The target is a response regulator from Chitiniphilus.

Target sequence: MKRKVLIVEDNPDMLDCIAEELRYLGHDALLANGVPDALAHLANEPDIDLLLADLQLRAELNGEALARHALTMQPRLQVVIMSGFDASYLSEDGRQRFTLLRKPYSLEELNRVLSPAVPTP

Starting nanobody, numbered sequentially along the chain: QVQLVESGGGLVQAGGSLRLSCAASRSTARILLMGWYRQAPGKQRELVADILEPGGTYYADSVKGRFTIARDNAKNTAYLQMNSLKPEDTAVYYCNAIILRRGARELWGQGTQVTVSS

Here is the predicted structure of the unmutated complex.
């Protein structure tokens, strides 16, 4: 199923690479190179299906804080956090609420997390 | 231009309280997010707390239950109430805001020293 995915990654080469992978898998990609761009998309674009955000953005603001704000702005959003680190780098609440996509990942792993999650209230 | 004016820091004994304020200069731009980062000597700057325009909040684990962020949208002002302060809270606290005009722009305050003595 085609999804609208907001990608948040501060490395521009990685951002472009992920966007190409999403398009190959048949999805639409909105690109953000950091939190300001991501919040602007969330404020201006309705019906985003999934946030795919790097946990480690610029040192000052992490992807978990962004994910919580994204859910406040668009409550039906599915959240996937990308990280080179394991789940222990997420807060306890984040480990229970967010899907972790560990880097490096395969295209199959990316495709799997892009599937709709089980709804939560 | 929108500027962030910070106030409220200082020296306080452990267990005490301080309240930081951050006001955006008169602006018609929508302010999506306001918050504070802090940087202790020799450490990287870290997010402390922030708050969205409609009221959603985030707190770092190290400050949950002790700090409260609030926002007065009519005054374009955020407040950070810091209770039960510990020496490890000693840092320069920087106000941060993300405004939306045609695109997004990030603003930083000059920083406010908070010192917690034991």
């Amino acid at each position: 199923m085609k999804r609208k995915v907001l990608i948040v990654e501060d490395n521009p080469d990685m951002l472009d690479c992920i966007a190409e992978e999403l398009r190959y898998l048949g999805h639409d990609a909105l690109l953000a190179n950091g939190v300001p761009d991501a919040l602007a998309h969330l404020a201006n674009e309705p019906d985003i299906d999934l946030l795919l955000a790097d946990l480690q953005l610029r040192a000052e603001l992490n992807g978990e804080a962004l994910a919580r704000h994204a859910l406040t702005m668009q409550p039906r959003l599915q959240v996937v956090i990308m990280s080179g680190f394991d789940a222990s780098y997420l807060s306890e609440d984040g480990r229970q609420r967010f899907t972790l996509l560990r880097k490096p990942y395969s295209l199959e792993e990316l495709n799997r997390v892009l599937s709709p999650a089980v709804p939560t209230p | 231009q929108v500027q962030l004016v910070e106030s409220g820091g200082g020296l306080v004994q452990a267990g005490g309280s301080l309240r930081l304020s951050c006001a955006a200069s008169r602006s018609t731009a929508r302010i999506l997010l306001m918050g504070w980062y802090r940087q202790a000597p020799g450490k990287q700057r870290e997010l402390v707390a922030d708050i969205l325009e409609p009221g959603g909040t985030y707190y770092a684990d190290s400050v949950k239950g002790r700090f409260t962020i609030a926002r007065d949208n009519a005054k374009n002002t955020a407040y950070l109430q810091m209770n039960s302060l510990k020496p490890e809270d000693t840092a320069v606290y920087y106000c941060n805001a993300i405004i939306l005009r045609r695109g997004a722009r990030e603003l930083w305050g000059q920083g406010t020293q908070v010192t917690v003595s034991s």

All structures and binding effects described here are computed predictions, and none has been measured in the laboratory.

## Step 1: positions 52 and 57

The sequence containing L to F at position 52 and T to L at position 57 is predicted to bind more loosely than the starting design, the first baseline. In CDR2, the binder's L52 lies against target H69, T72 and M73, whereas the larger F52 reaches target L39 and gives up T72. Position 57 only grazes target H69 with either side chain.

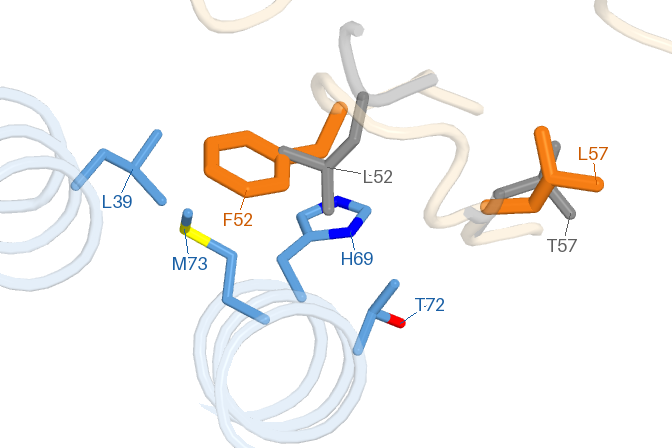
L to F at 52 and T to L at 57 near target L39, H69, T72 and M73, with old side chains gray, new ones orange and target residues blue. Each close-up shows one of several predicted models, with close polar atoms joined by dashes; the discussion ignores those that don't recur across predictions.

## Step 2: positions 52 and 56

After L to P at position 52 and G to A at position 56, predicted binding deteriorates sharply. Proline keeps only target H69 of leucine's partners, and A56 just brushes target T72. The binder also loses the salt bridge from its R45 to target E60, perhaps because both changes restrict the CDR2 backbone.

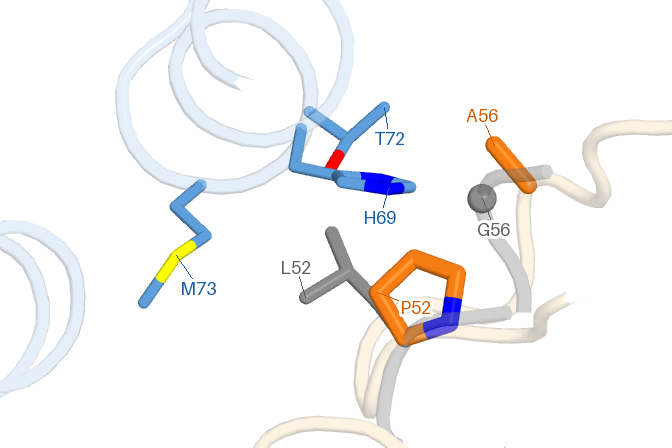
L to P at 52 and G to A at 56, with target H69, T72 and M73.

## Step 3: positions 58 and 104

In the variant with Y to D at position 58 and A to P at position 104, modelled recognition of the target improves. The binder's Y58 rests against target A65 and R68; aspartate leaves A65 but forms a salt bridge with the positively charged R68. In CDR3, proline extends alanine's contact with target P36 to D37 and A40. Either change could explain the gain, and both enter the baseline.

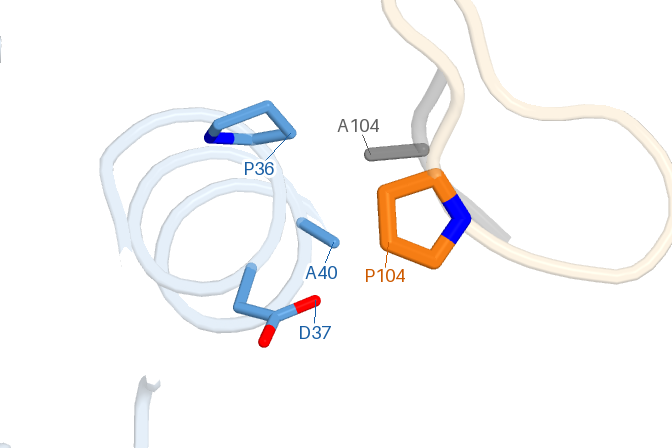
A to P at 104, with target P36, D37 and A40.

## Step 4: positions 33 and 56

With L to F at position 33 and G to S at position 56, the binder is expected to fall far short of the baseline. In CDR1, its L33 spans target L39 and H69, but phenylalanine retains only L39. S56 stays marginal, while the binder's L52 loses target T72. The ring may be too bulky for this site.

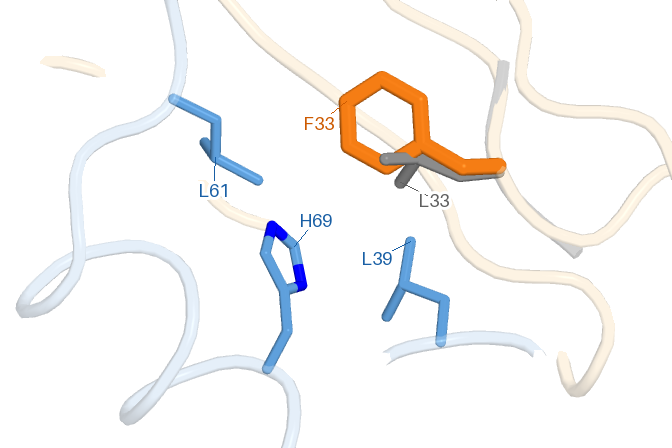
L to F at 33, with target L39, L61 and H69.

## Step 5: positions 31 and 58

The computed verdict on I to V at position 31 and D to E at position 58 is improved binding. Glutamate, one methylene longer than aspartate, preserves the salt bridge to target R68 and also reaches A65 and H69. Position 31 makes no stable contact before or after, so the added reach is the likelier explanation. Both changes are carried forward.

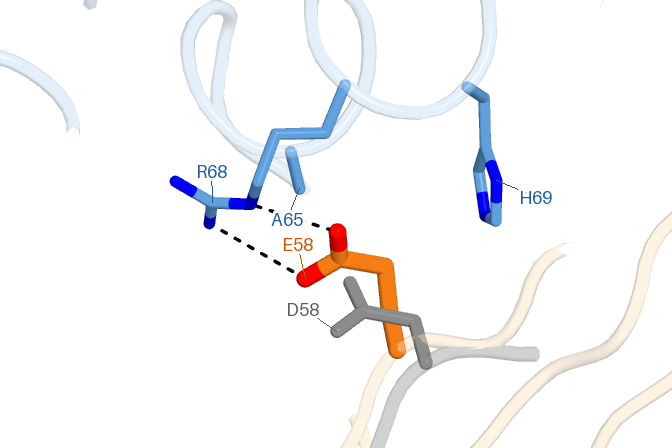
D to E at 58, with target A65, R68 and H69.

## Step 6: positions 52 and 56

It seems that L to F at position 52 and G to S at position 56, placed in the baseline, are highly unfavorable to predicted binding. Serine gains a hydrogen bond to target H69 and firmer contact with T72, but F52 exchanges target T72 and M73 for L39. The binder's L33 and D50 no longer nestle against H69, a disturbance that the new bond apparently cannot offset.

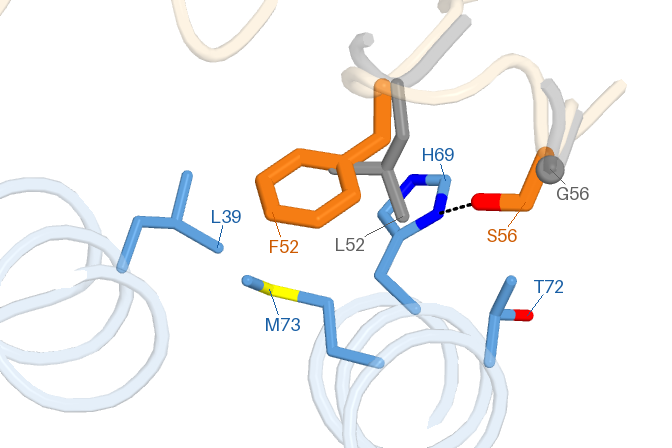
L to F at 52 and G to S at 56, with target L39, H69, T72 and M73.

## Step 7: positions 98 and 106

The sequence containing I to P at position 98 and E to S at position 106 is predicted to bind far more loosely. In the baseline, the binder's I98 covers target P36 and L39, and its E106 skims P36. The variant cannot be placed reliably on the target, so its contacts are unknown. Proline, lacking a backbone NH, may distort the base of CDR3.

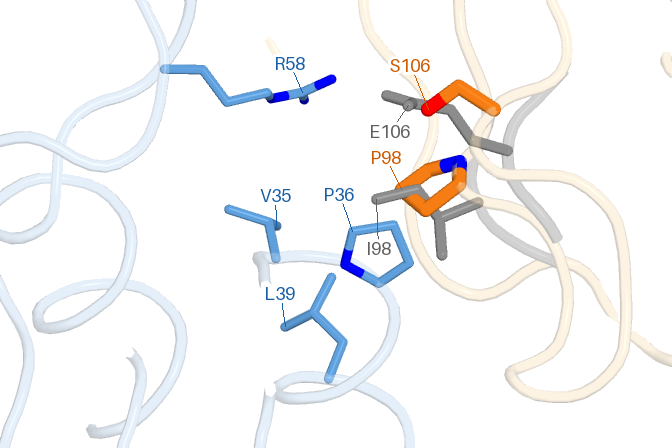
I to P at 98 and E to S at 106, laid onto the earlier design's pose, with target V35, P36, L39 and R58.

## Step 8: positions 52 and 98

After L to S at position 52 and I to T at position 98, predicted binding remains comparable, and the baseline stands. Threonine, branched like isoleucine, keeps target P36 and L39. Serine holds only target H69, but the binder's P54 takes over T72 and M73, which may compensate.

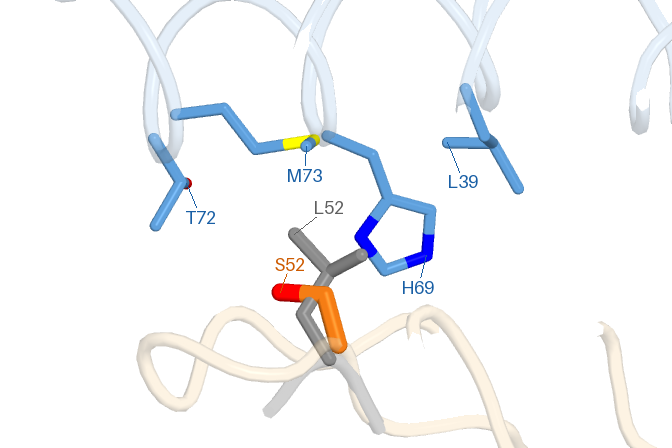
L to S at 52, with target L39, H69, T72 and M73.

## Step 9: positions 52 and 98

In the variant with L to F at position 52 and I to V at position 98, modelled recognition is much poorer than in the baseline. Valine preserves isoleucine's contacts, while F52 again trades target T72 and M73 for L39. The binder's L33 and D50 both lose target H69, including the D50 hydrogen bond, suggesting that the ring crowds this histidine.

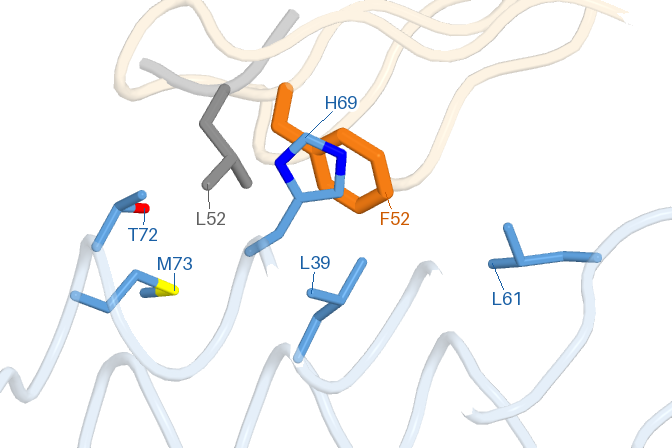
L to F at 52, with target L39, L61, H69, T72 and M73.

## Step 10: positions 33 and 100

With L to Y at position 33 and L to I at position 100, the binder is expected to underperform the baseline. I100 meets target A40 as leucine does. Tyrosine keeps target L39 but swaps H69 for L61, and the binder's D50, L52 and E58 each shed a contact. As in step 4, an aromatic residue at 33 appears to fit poorly.

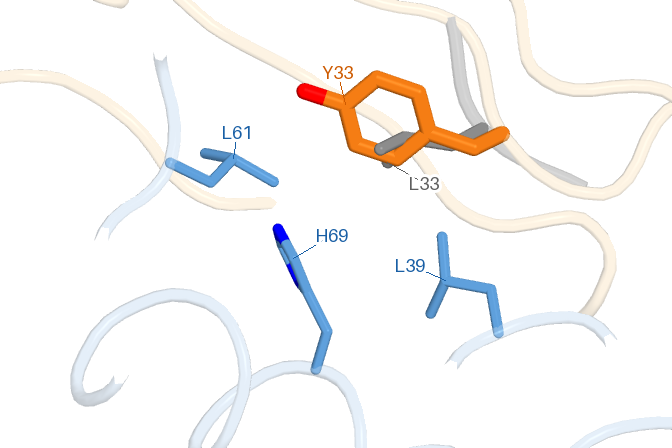
L to Y at 33, with target L39, L61 and H69.

## Step 11: positions 54 and 103

The computed verdict on P to I at position 54 and G to T at position 103 is improved binding. The binder's P54 only grazes target T72, whereas isoleucine settles against both T72 and M73, plausibly burying more nonpolar surface. Position 103 has no lasting contact in either form, although an indirect effect is possible. Both changes join the baseline.

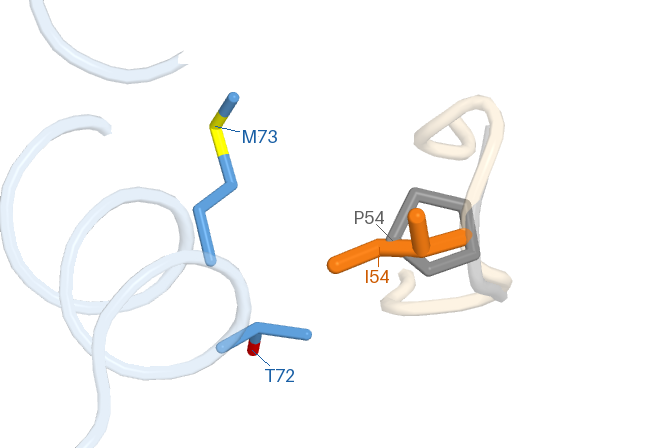
P to I at 54, with target T72 and M73.

## Step 12: positions 50 and 54

It seems that D to N at position 50 and I to M at position 54 are strongly unfavorable to predicted binding. Asparagine keeps the hydrogen bond to target H69 but loses aspartate's close fit, as well as its charge. Flexible methionine fails to hold target T72 and M73. Either loss could account for the decline.

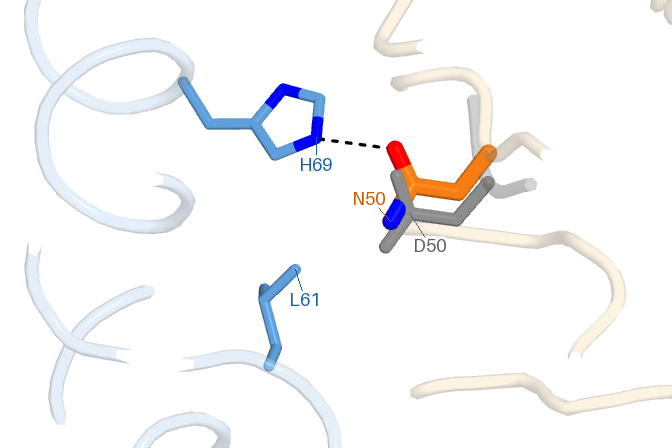
D to N at 50, with target L61 and H69.

## Step 13: positions 52 and 106

The sequence containing L to F at position 52 and E to V at position 106 is predicted to bind much more loosely. F52 keeps only target M73, and the binder's I54 loses that residue. Valine still touches target P36 but cannot form the salt bridge that the baseline's E106 now makes with target R58.

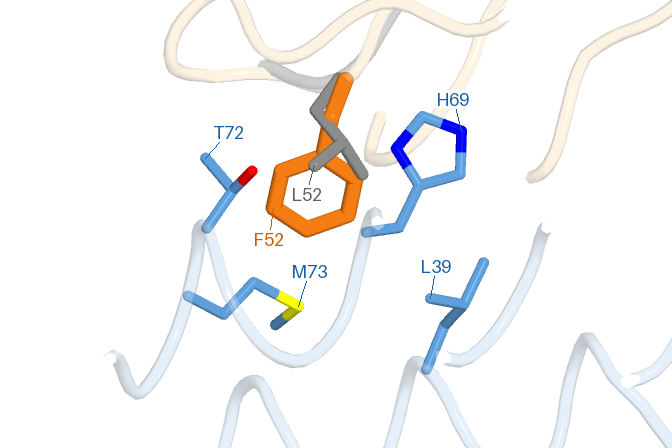
L to F at 52, with target L39, H69, T72 and M73.

## Step 14: positions 30 and 54

After R to S at position 30 and I to K at position 54, predicted binding deteriorates. Serine gives up only a faint contact with target A43. Lysine loses target T72 and M73, probably because a long, charged side chain suits this largely nonpolar patch poorly.

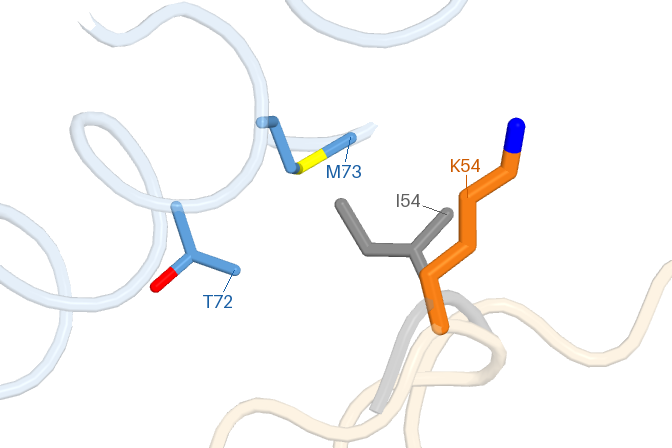
I to K at 54, with target T72 and M73.

## Step 15: positions 31 and 102

In the variant with V to I at position 31 and R to N at position 102, modelled recognition is about equal to that of the baseline, which is retained. Neither position engages the target steadily, before or after. Restoring I31 at no evident cost supports E58 as the useful change in step 5.

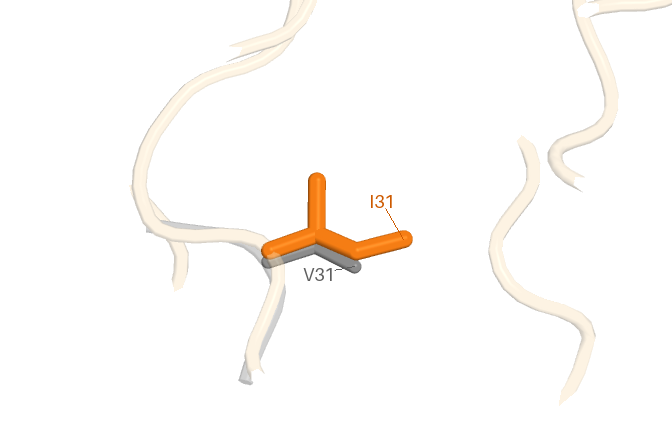
V to I at 31, with no target residue close enough to be drawn.

## Step 16: positions 32 and 54

With L to S at position 32 and I to F at position 54, the binder is expected to bind less well than the baseline. Its L32 covers target L39 and A43, while the small, polar serine only skims L39. Phenylalanine loses target T72 and M73, so shape seems to matter at 54 as well as hydrophobicity.

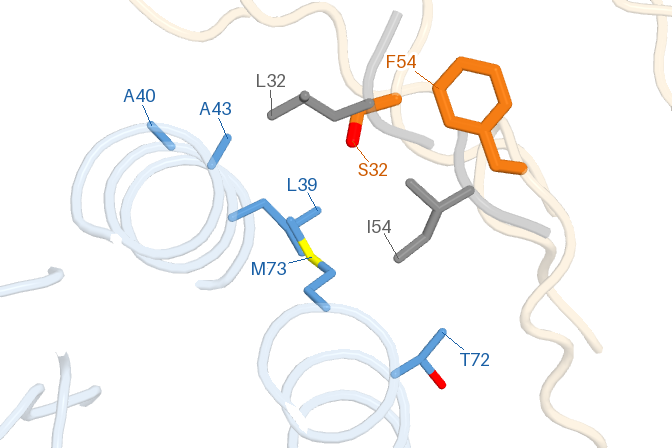
L to S at 32 and I to F at 54, with target L39, A40, A43, T72 and M73.

## Step 17: positions 32 and 58

The computed verdict on L to S at position 32 and E to K at position 58 is greatly reduced binding. No dependable binding position emerges. Besides removing the leucine that covers target L39 and A43, the changes replace the acidic partner of target R68 with a positive charge. Repulsion may explain why the decline exceeds that of step 16, which also contains S32.

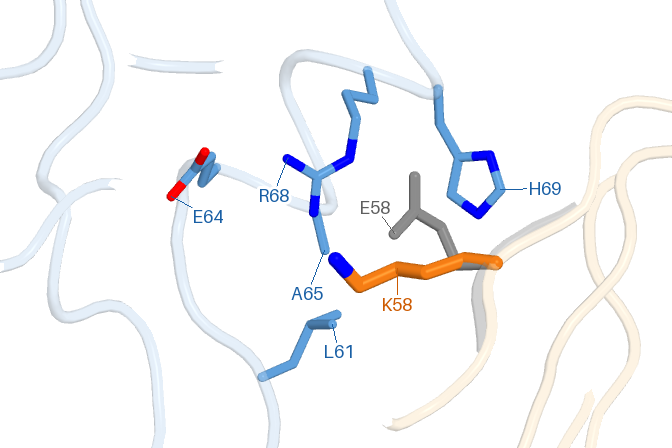
E to K at 58, laid onto the earlier design's pose, with target L61, E64, A65, R68 and H69.

## The final design

The best design is the baseline reached in step 11: QVQLVESGGGLVQAGGSLRLSCAASRSTARVLLMGWYRQAPGKQRELVADILEIGGTEYADSVKGRFTIARDNAKNTAYLQMNSLKPEDTAVYYCNAIILRRTPRELWGQGTQVTVSS

It differs from the start by V31, I54, E58, T103 and P104. It is predicted to bind far better, and its interface is modelled with confidence.

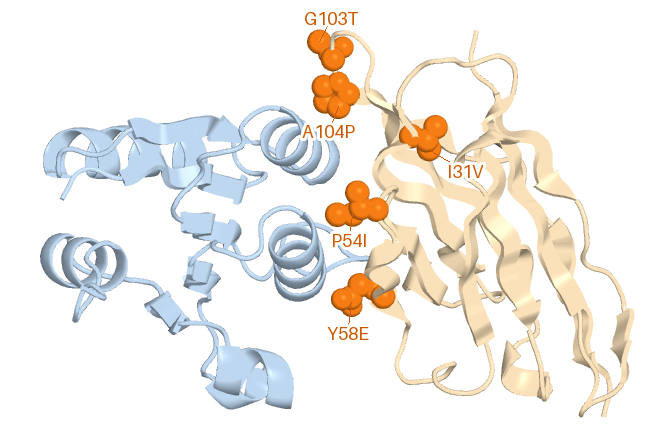
The whole final complex, with the target pale blue, the binder pale orange and side chains that differ from the start as orange spheres.

The predictions favor aliphatic side chains against the target's helices. The binder's L32, L33, I98, L100 and P104 cover the surface around target P36, L39, A40 and A43, while its L52 and I54 cover T72 and M73. Target H69 is held by the binder's L33, L52, E58 and hydrogen-bonding D50. Acidic residues are favored opposite the target's arginines, with binder E58 facing R68 and binder E106 facing R58. The framework's Y37 and R45 complete the interface at target E60. Binder positions 31 and 102 appear tolerant.

Because the changes come in pairs, individual effects remain inferences. The predictions nevertheless argue against aromatic residues at binder positions 33 and 52, proline at 52 or 98, methionine, lysine or phenylalanine at 54, serine at 32, a positive charge at 58, and loss of the acid at 50 or 106.